# Reshaping a nanobody against a nuclear transport factor 2 family protein

An arginine projects from a helix of the target, a nuclear transport factor 2 family protein, offering both a long stalk to lean on and a positive tip. Here we change a nanobody against this surface step by step, comparing each variant with the parent, the best design so far. All structures and binding outcomes come from a prediction model, not from measurement.

Target sequence: MNTPTDTLNRYFSLSNTAGQNGQDFTELIKLFASEATITSGRGETAKGIDGIQDFFRTFFARNTELHHVWNTRRVDSTQYAVDWAVAGRSAAGKVFAITGTDTATLNADNRITSLLVEVH

Starting nanobody: ELQLVESGGGLVQAGGSLTVSCAASGFTFSTYVMGWSRQAPGKERELVAYISSRGNTGYEDTVKGRFTISRDNAKNTLYLQMNSLKPEDTAMYYCARLGYGGDGKTYWGQGTQVTVSG

Predicted complex (target, then binder):
């Protein structure tokens, strides 16, 4: 049985490994509906599977090591929010730790149709 | 053999502009996310700009609005146009091929020095 929370848990778990594991990358992309969008609070926008693949290829090219913790909460009947923290290493070798909040809408098949990523 | 060769660095007055470029060879340039990093003495290396294979770009906050990354896939060349330069932009600038999906490794060139005076 899959729930919206199950999808979002897989999203963050796969975000830790998909940069180094091609099968995990494929599984990460499968969490999205074919016409899904990703919007970052810093102006990056991706649409559709090709755009989402480019978004994550670039994300994992920039971040060579990532370790997330997160909590998912329901916002309303169709939306979920995830408060997260990540420790990581950039491609330049810089160690970082940041927090953020994602807002997600999922369809009846529990695939992400809209994801807003806000870094704090 | 993978090669990244930067050029175009030099001395420039504060408020001025400079373009650095990177000639890439030994790999399929058009399929990689490329970037520019910089390192000043005593500082951590930082990734200041990146550009995806589809041309989508991103910038470190302190250079956003002043620096523009671009690529010419036909010429296997990466560019960084730097405007409104400040003394804190003084650094060695490195062309980078960023890792994806494979070993995750980033490869850098030898760098080109940019020095901003005044």
């Amino acid at each position: 049985m899959n729930t919206p929370t199950d999808t979002l848990n897989r999203y963050f778990s796969l975000s830790n490994t998909a940069g180094q594991n091609g099968q995990d990358f494929t599984e990460l992309i499968k969490l999205f509906a074919s016409e899904a969008t990703i919007t970052s609070g810093r102006g990056e926008t991706a649409k559709g599977i090709d755009g989402i693949q480019d978004f994550f290829r670039t994300f994992f090219a920039r971040n060579t090591e990532l370790h997330h913790v997160w909590n998912t909460r329901r916002v309303d009947s169709t939306q979920y929010a995830v408060d997260w923290a990540v420790a990581g290493r950039s491609a330049a070798g810089k160690v970082f730790a940041i927090t953020g909040t994602d807002t997600a809408t999922l369809n009846a098949d529990n695939r992400i149709t809209s994801l807003l990523v806000e870094v704090h | 053999e993978l090669q990244l060769v930067e050029s175009g660095g030099g001395l420039v007055q504060a408020g001025g502009s400079l373009t650095v470029s990177c000639a890439a060879s030994g790999f399929t340039f058009s399929t990689y996310v490329m970037g520019w990093s910089r390192q000043a003495p005593g500082k951590e290396r930082e990734l200041v700009a990146y550009i995806s294979s589809r041309g989508n770009t991103g910038y470190e906050d302190t250079v956003k609005g002043r620096f523009t990354i671009s690529r010419d896939n036909a010429k296997n060349t990466l560019y960084l146009q730097m405007n409104s330069l400040k003394p804190e932009d003084t650094a060695m600038y490195y062309c980078a091929r960023l890792g994806y999906g494979g070993d995750g490794k980033t490869y850098w060139g030898q760098g080109t020095q940019v020095t901003v005076s005044g």

Numbering runs sequentially along each chain, without an antibody scheme. At the start, the nanobody's Y50 and L47 rest on that arginine, target R62. In CDR2, S52 and N56 hydrogen-bond to target D54. V33 in CDR1 covers target T58 and A61, while Y100 in CDR3 lies against target F25 and R57.

## Step 1: S52->T/R54->S

We try S52->T/R54->S, and binding to the target drops sharply, per the model. In the parent, S52 hydrogen-bonds to target D54, while R54 lies against target D50 and D54. The variant has no reliable pose. The added methyl may crowd the bond, and serine removes a positive charge beside two acids.

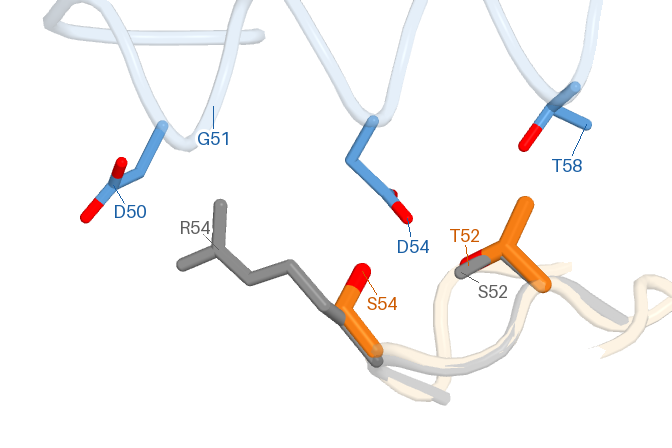
R54->S/S52->T is laid onto the parent's pose near target D50, G51, D54 and T58, with old side chains gray, new ones orange and target residues blue. Dashes in these pictures mark polar contacts in a single prediction; a bond that most other predictions lack is treated as absent in the text.

## Step 2: G58->E

G58->E is a large loss for predicted binding. G58 in CDR2 makes no steady target contact, and with glutamate there the model cannot place the nanobody confidently. The contacts offer no explanation, though the surrounding CDR2 residues of this parent may accommodate a larger, charged neighbor poorly.

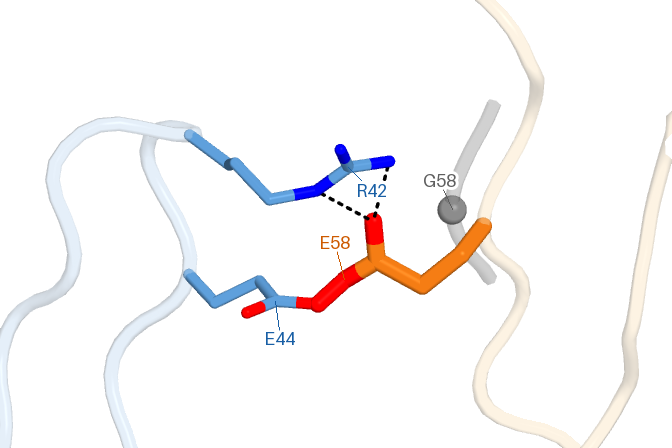
G58->E is shown with target R42 and E44.

## Step 3: Y50->N/S52->T

Swap in Y50->N/S52->T and the nanobody ends up a much weaker predicted binder, with no dependable pose. The parent's Y50 hydrogen-bonds to target E44 and covers target T58 and R62. Asparagine is probably too small to fill that space, but the change at 52 could also account for the loss.

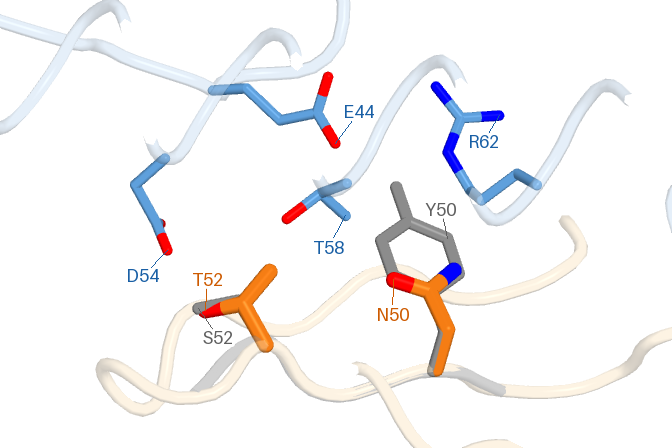
Y50->N/S52->T is laid onto the parent's pose beside target E44, D54, T58 and R62.

## Step 4: Y50->E/Y100->D/T106->G

In mutant Y50->E/Y100->D/T106->G, modelled binding is greatly diminished and the pose becomes uncertain. Two rings that lie against target R62, F25 and R57 give way to acids, and glycine removes the side chain at 106, a residue that hydrogen-bonds to the backbone of target A91. Lost packing is a plausible cause, though no single change can be blamed.

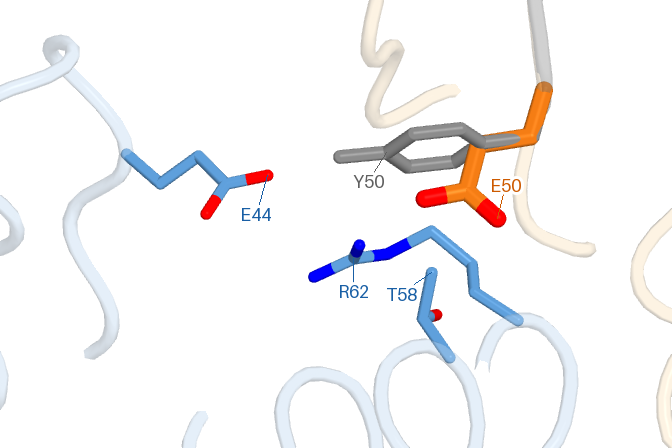
Y50->E is laid onto the parent's pose near target E44, T58 and R62.

## Step 5: R54->G/G58->D/G101->A

For the R54->G/G58->D/G101->A variant, predicted affinity declines steeply, and no clear pose emerges. The nanobody gives up its arginine beside target D50 and D54, gains an acid at 58, and adds a methyl where G101 grazes target G19 and Q20. A more negative CDR2 may suit the target's acidic patch poorly.

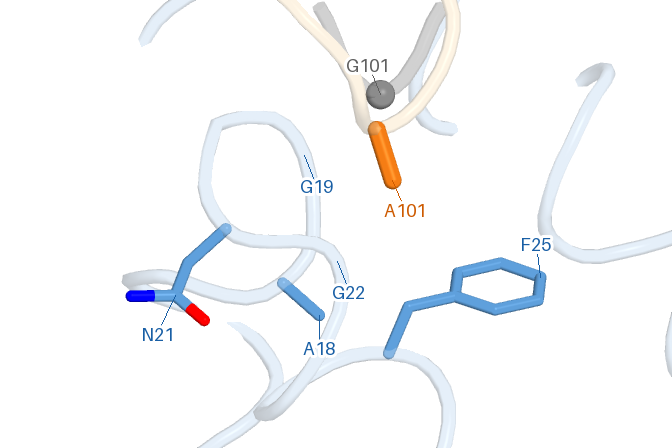
G101->A is shown with target A18, G19, N21, G22 and F25.

## Step 6: Y50->W/N56->R/G58->E

Placed in the parent, Y50->W/N56->R/G58->E shifts predicted binding favorably. W50 keeps the contact with target R62 but gives up those with target E44 and T58. R56 trades a hydrogen bond to target D54 for light contact with target G43, E44, D54 and F55. E58 now leans on target R42 and forms a salt bridge with target R62. Elsewhere, the nanobody's K64 bonds to the backbone of target G41, and its L98 reaches target R62.

The glutamate that hurts alone in step 2 thus fits in new company, perhaps because R56 offsets its charge or W50 changes the packing around it. All three changes carry forward.

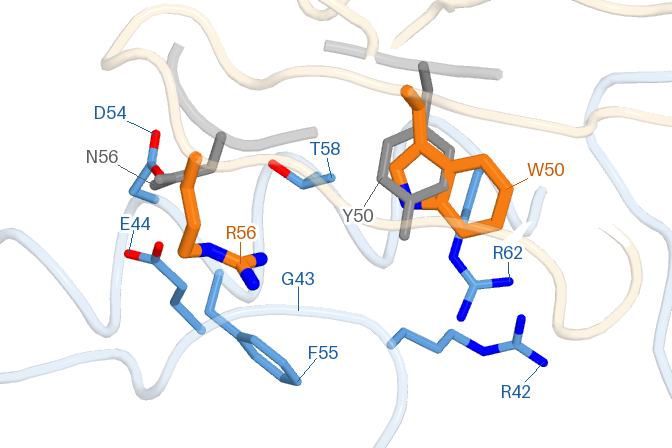
Y50->W/N56->R is shown with target R42, G43, E44, D54, F55, T58 and R62.

## Step 7: Y59->A

We try Y59->A, and binding drops, per the model. This CDR2 position keeps a backbone hydrogen bond to target R42, yet the E58 salt bridge and the new K64 and L98 contacts disappear. E58 also sits close to the like charge of target E44. The tyrosine may brace this stretch of the nanobody, and it stays.

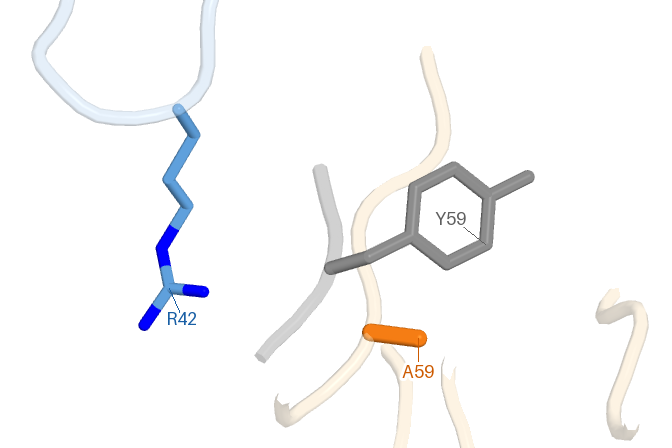
Y59->A is shown beside target R42.

## Step 8: S52->A/R54->K

S52->A/R54->K is a large loss for computed binding. Alanine lacks the hydroxyl that bonds to target D54, and lysine only brushes target D50 and D54, where arginine rests against the latter. W50 gains contact with target T58 without making up the difference. Since the charge is unchanged, hydrogen bonding and shape probably matter here.

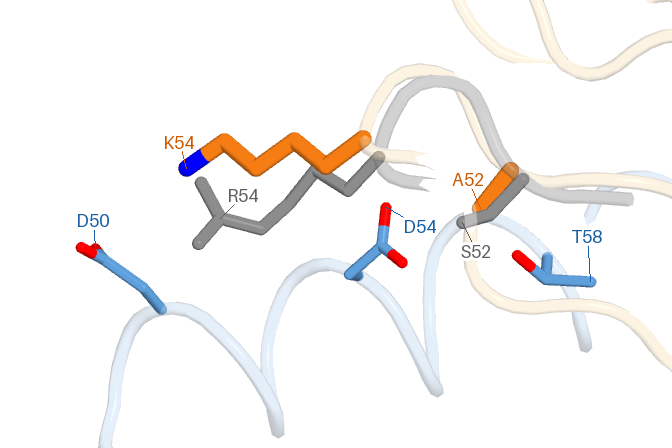
R54->K/S52->A is shown with target D50, D54 and T58.

## Step 9: V33->L/R54->E

Swap in V33->L/R54->E and the nanobody is predicted to bind far more weakly, with no trustworthy pose. V33 fits against target T58 and A61, where leucine may be too bulky. Glutamate at 54 would face target D50 and D54, so repulsion is another likely cost.

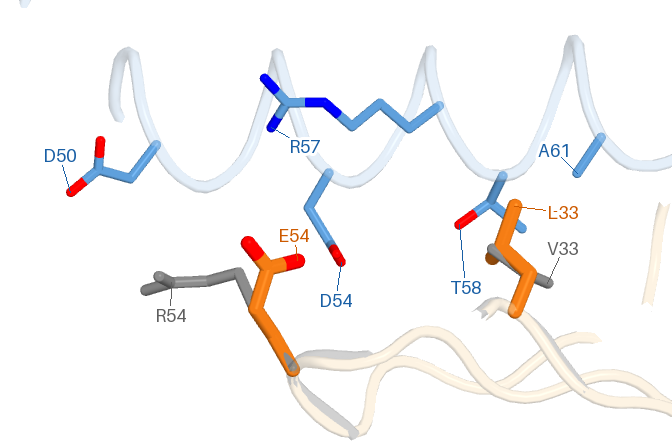
V33->L/R54->E is laid onto the parent's pose near target D50, D54, R57, T58 and A61.

## Step 10: R56->Y/Y59->Q

In mutant R56->Y/Y59->Q, predicted binding is greatly diminished. Y56 turns a glancing contact with target E44 into packing and a hydrogen bond, but Q59 loses the backbone bond to target R42. E58 moves its salt bridge from target R62 to R42 and nears target E44, while K64 and L98 release target G41 and R62. As in step 7, a change at 59 accompanies a wider disruption.

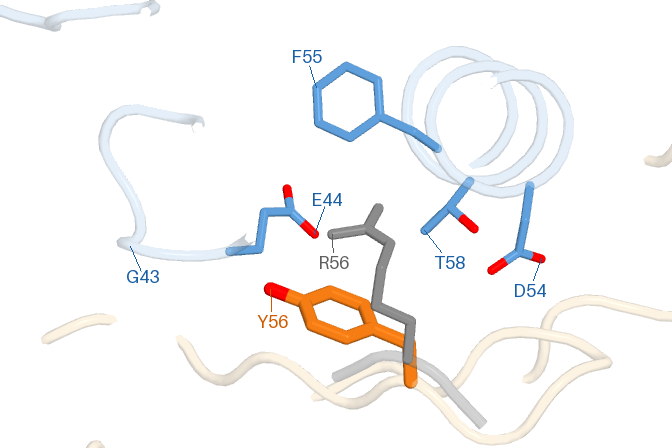
R56->Y is shown with target G43, E44, D54, F55 and T58.

## Step 11: G104->H

For the G104->H variant, predicted affinity improves. Glycine at this CDR3 position has no steady partner, whereas histidine lies against target G19 and Q20 and hydrogen-bonds to the G19 backbone. That foothold apparently outweighs the loss of Y100's packing against target F25 and F60. The variant becomes the parent.

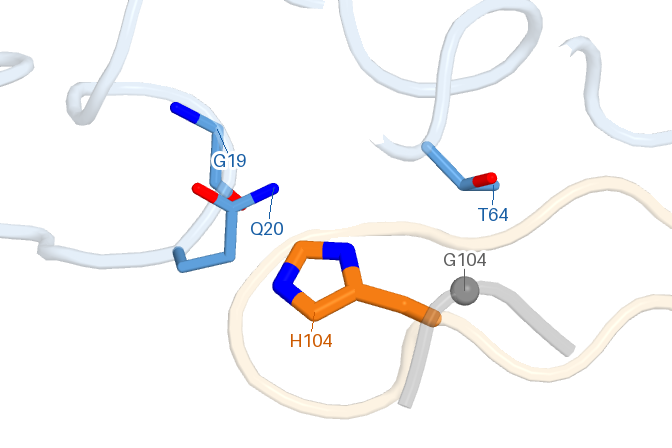
G104->H is shown with target G19, Q20 and T64.

## Step 12: G101->V/H104->G

Placed in the parent, G101->V/H104->G shifts modelled binding favorably. Where G101 only grazes target G19, valine sets a hydrophobic branch against target F25. Restoring G104 surrenders the histidine's contacts, and Y59 loses its backbone bond to target R42. This new parent differs from the step 6 design only by V101, so the valine earns the credit.

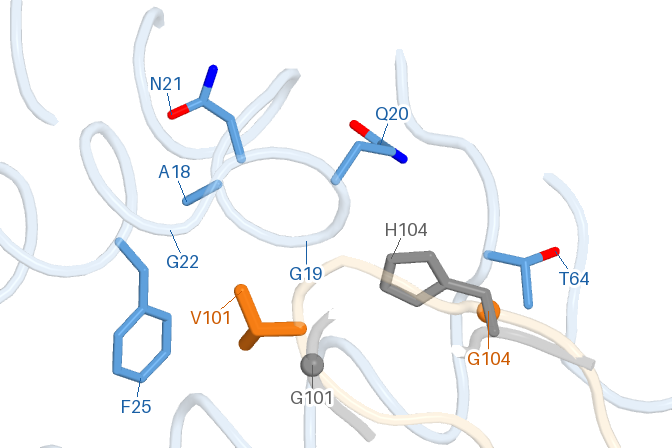
G101->V/H104->G is shown with target A18 through G22, F25 and T64.

## Step 13: W50->Y/R56->N/E58->Y

We try W50->Y/R56->N/E58->Y, and binding drops sharply, per the model. Y50 hydrogen-bonds to target R62, N56 bonds to target D54, and Y58 covers target E44 and T58. Gone are the salt bridge to target R62, the contact R56 now makes with target F55, and K64's bond to target G41. The new contacts seem a poor exchange.

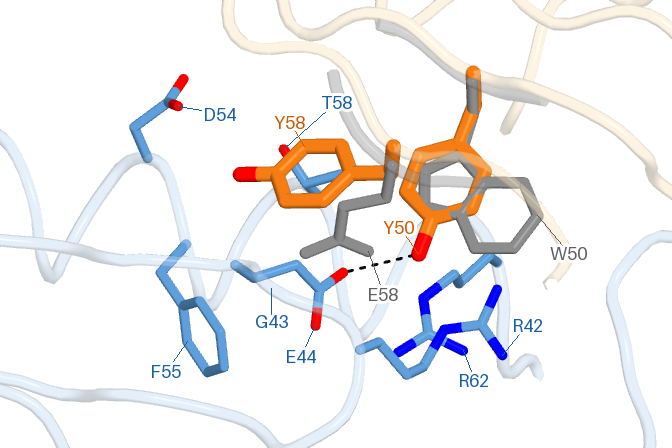
E58->Y/W50->Y is shown with target R42, G43, E44, D54, F55, T58 and R62.

## Step 14: S52->T

S52->T is a large loss for predicted binding, leaving no reliable pose. This isolates a change shared by steps 1 and 3. Threonine keeps a hydroxyl that could bond to target D54, so its extra methyl probably crowds the site or turns that hydroxyl away.

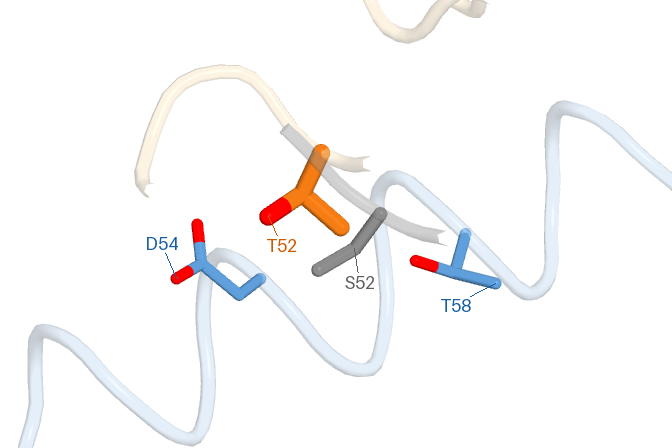
S52->T is shown with target D54 and T58.

## Step 15: S52->R

Swap in S52->R and the nanobody ends up a far weaker binder in the model, which cannot settle on a pose. A positive charge might seem a natural partner for target D54, but arginine likely cannot fit where serine makes its short-range bond.

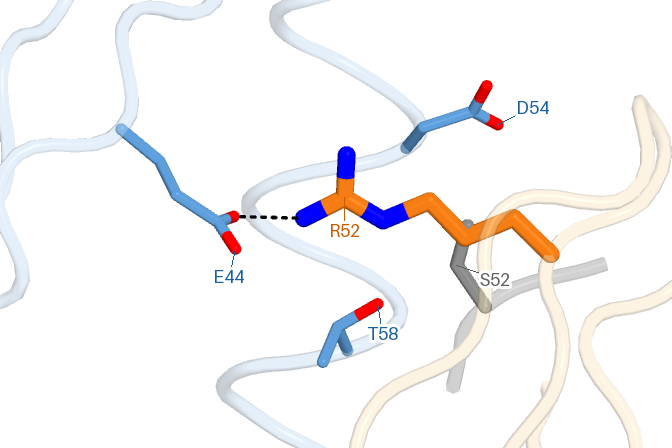
S52->R is shown with target E44, D54 and T58.

## Step 16: R56->I

In mutant R56->I, computed binding is diminished. Arginine lies against target F55, whereas isoleucine only skims target E44 and D54, and K64 loses its bond to target G41. Length and positive charge may both help between these two acids, and the parent keeps R56.

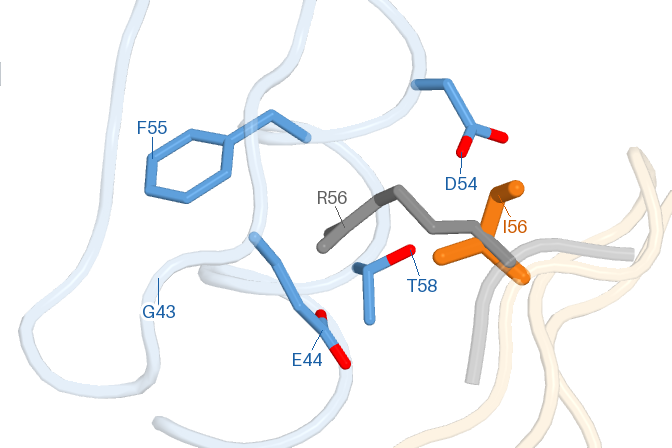
R56->I is shown with target G43, E44, D54, F55 and T58.

## Step 17: S52->D/R54->L/V101->S

For the S52->D/R54->L/V101->S variant, expected affinity declines steeply, and the pose is uncertain. Aspartate would confront target D54 with a like charge, leucine removes the positive charge near target D50, and serine withdraws the hydrophobic contact with target F25. Any of these could contribute.

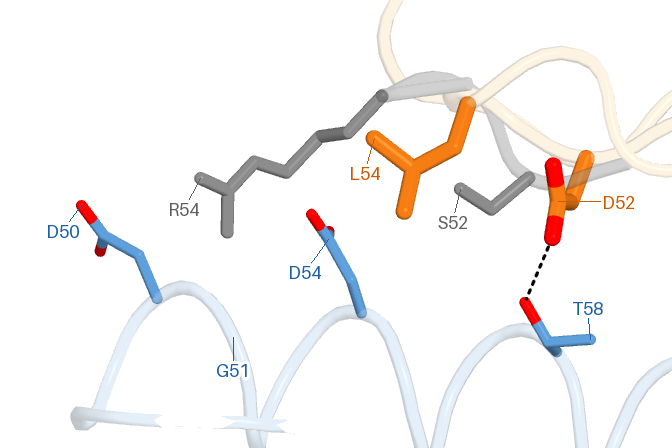
S52->D/R54->L is shown with target D50, G51, D54 and T58.

## The resulting design

The best design is the one from step 12, carrying Y50->W/N56->R/G58->E/G101->V. Its predicted binding is far better than that of the starting nanobody, and its interface is modelled with confidence.

Final nanobody: ELQLVESGGGLVQAGGSLTVSCAASGFTFSTYVMGWSRQAPGKERELVAWISSRGRTEYEDTVKGRFTISRDNAKNTLYLQMNSLKPEDTAMYYCARLGYVGDGKTYWGQGTQVTVSG

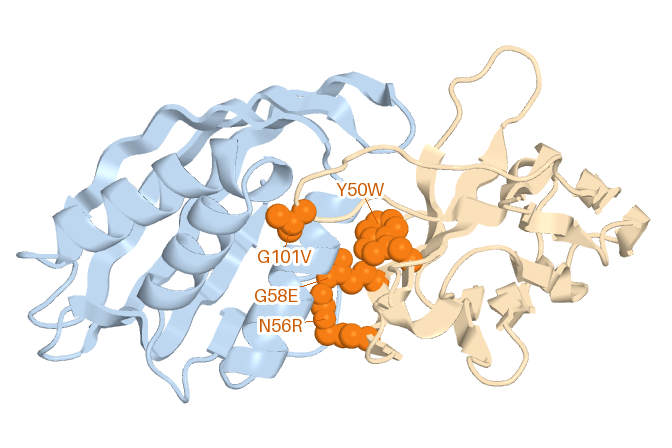
The final complex shows the target in pale blue and the nanobody in pale orange, with side chains that differ from the start as orange spheres.

## What this target wants from a binder

The predictions favor a binder that surrounds target R62, with an aromatic ring at 50, a glutamate at 58 for the salt bridge, and leucines at 47 and 98. W50, R56 and E58 are best treated as a set, since the glutamate alone is harmful. The long, positive R56 reaches target F55, and Y59 appears to support the arrangement, including K64's bond to target G41.

At target D54, the predictions favor a small, unbranched hydrogen-bond donor, S52, with R54 alongside. Every variant that alters either fares far worse, although R54 is never changed alone. Compact hydrophobic side chains suit two other spots: V33 on target T58 and A61, and V101 on target F25. The framework adds a salt bridge from E60 to target R42 and contacts from R45 and W108 to target A92.

The predictions argue against extra bulk at 52, isoleucine at 56 and removing the ring at 59. Less directly, they also disfavor acids facing target D50 and D54, and new contacts gained at the expense of the salt bridge to target R62.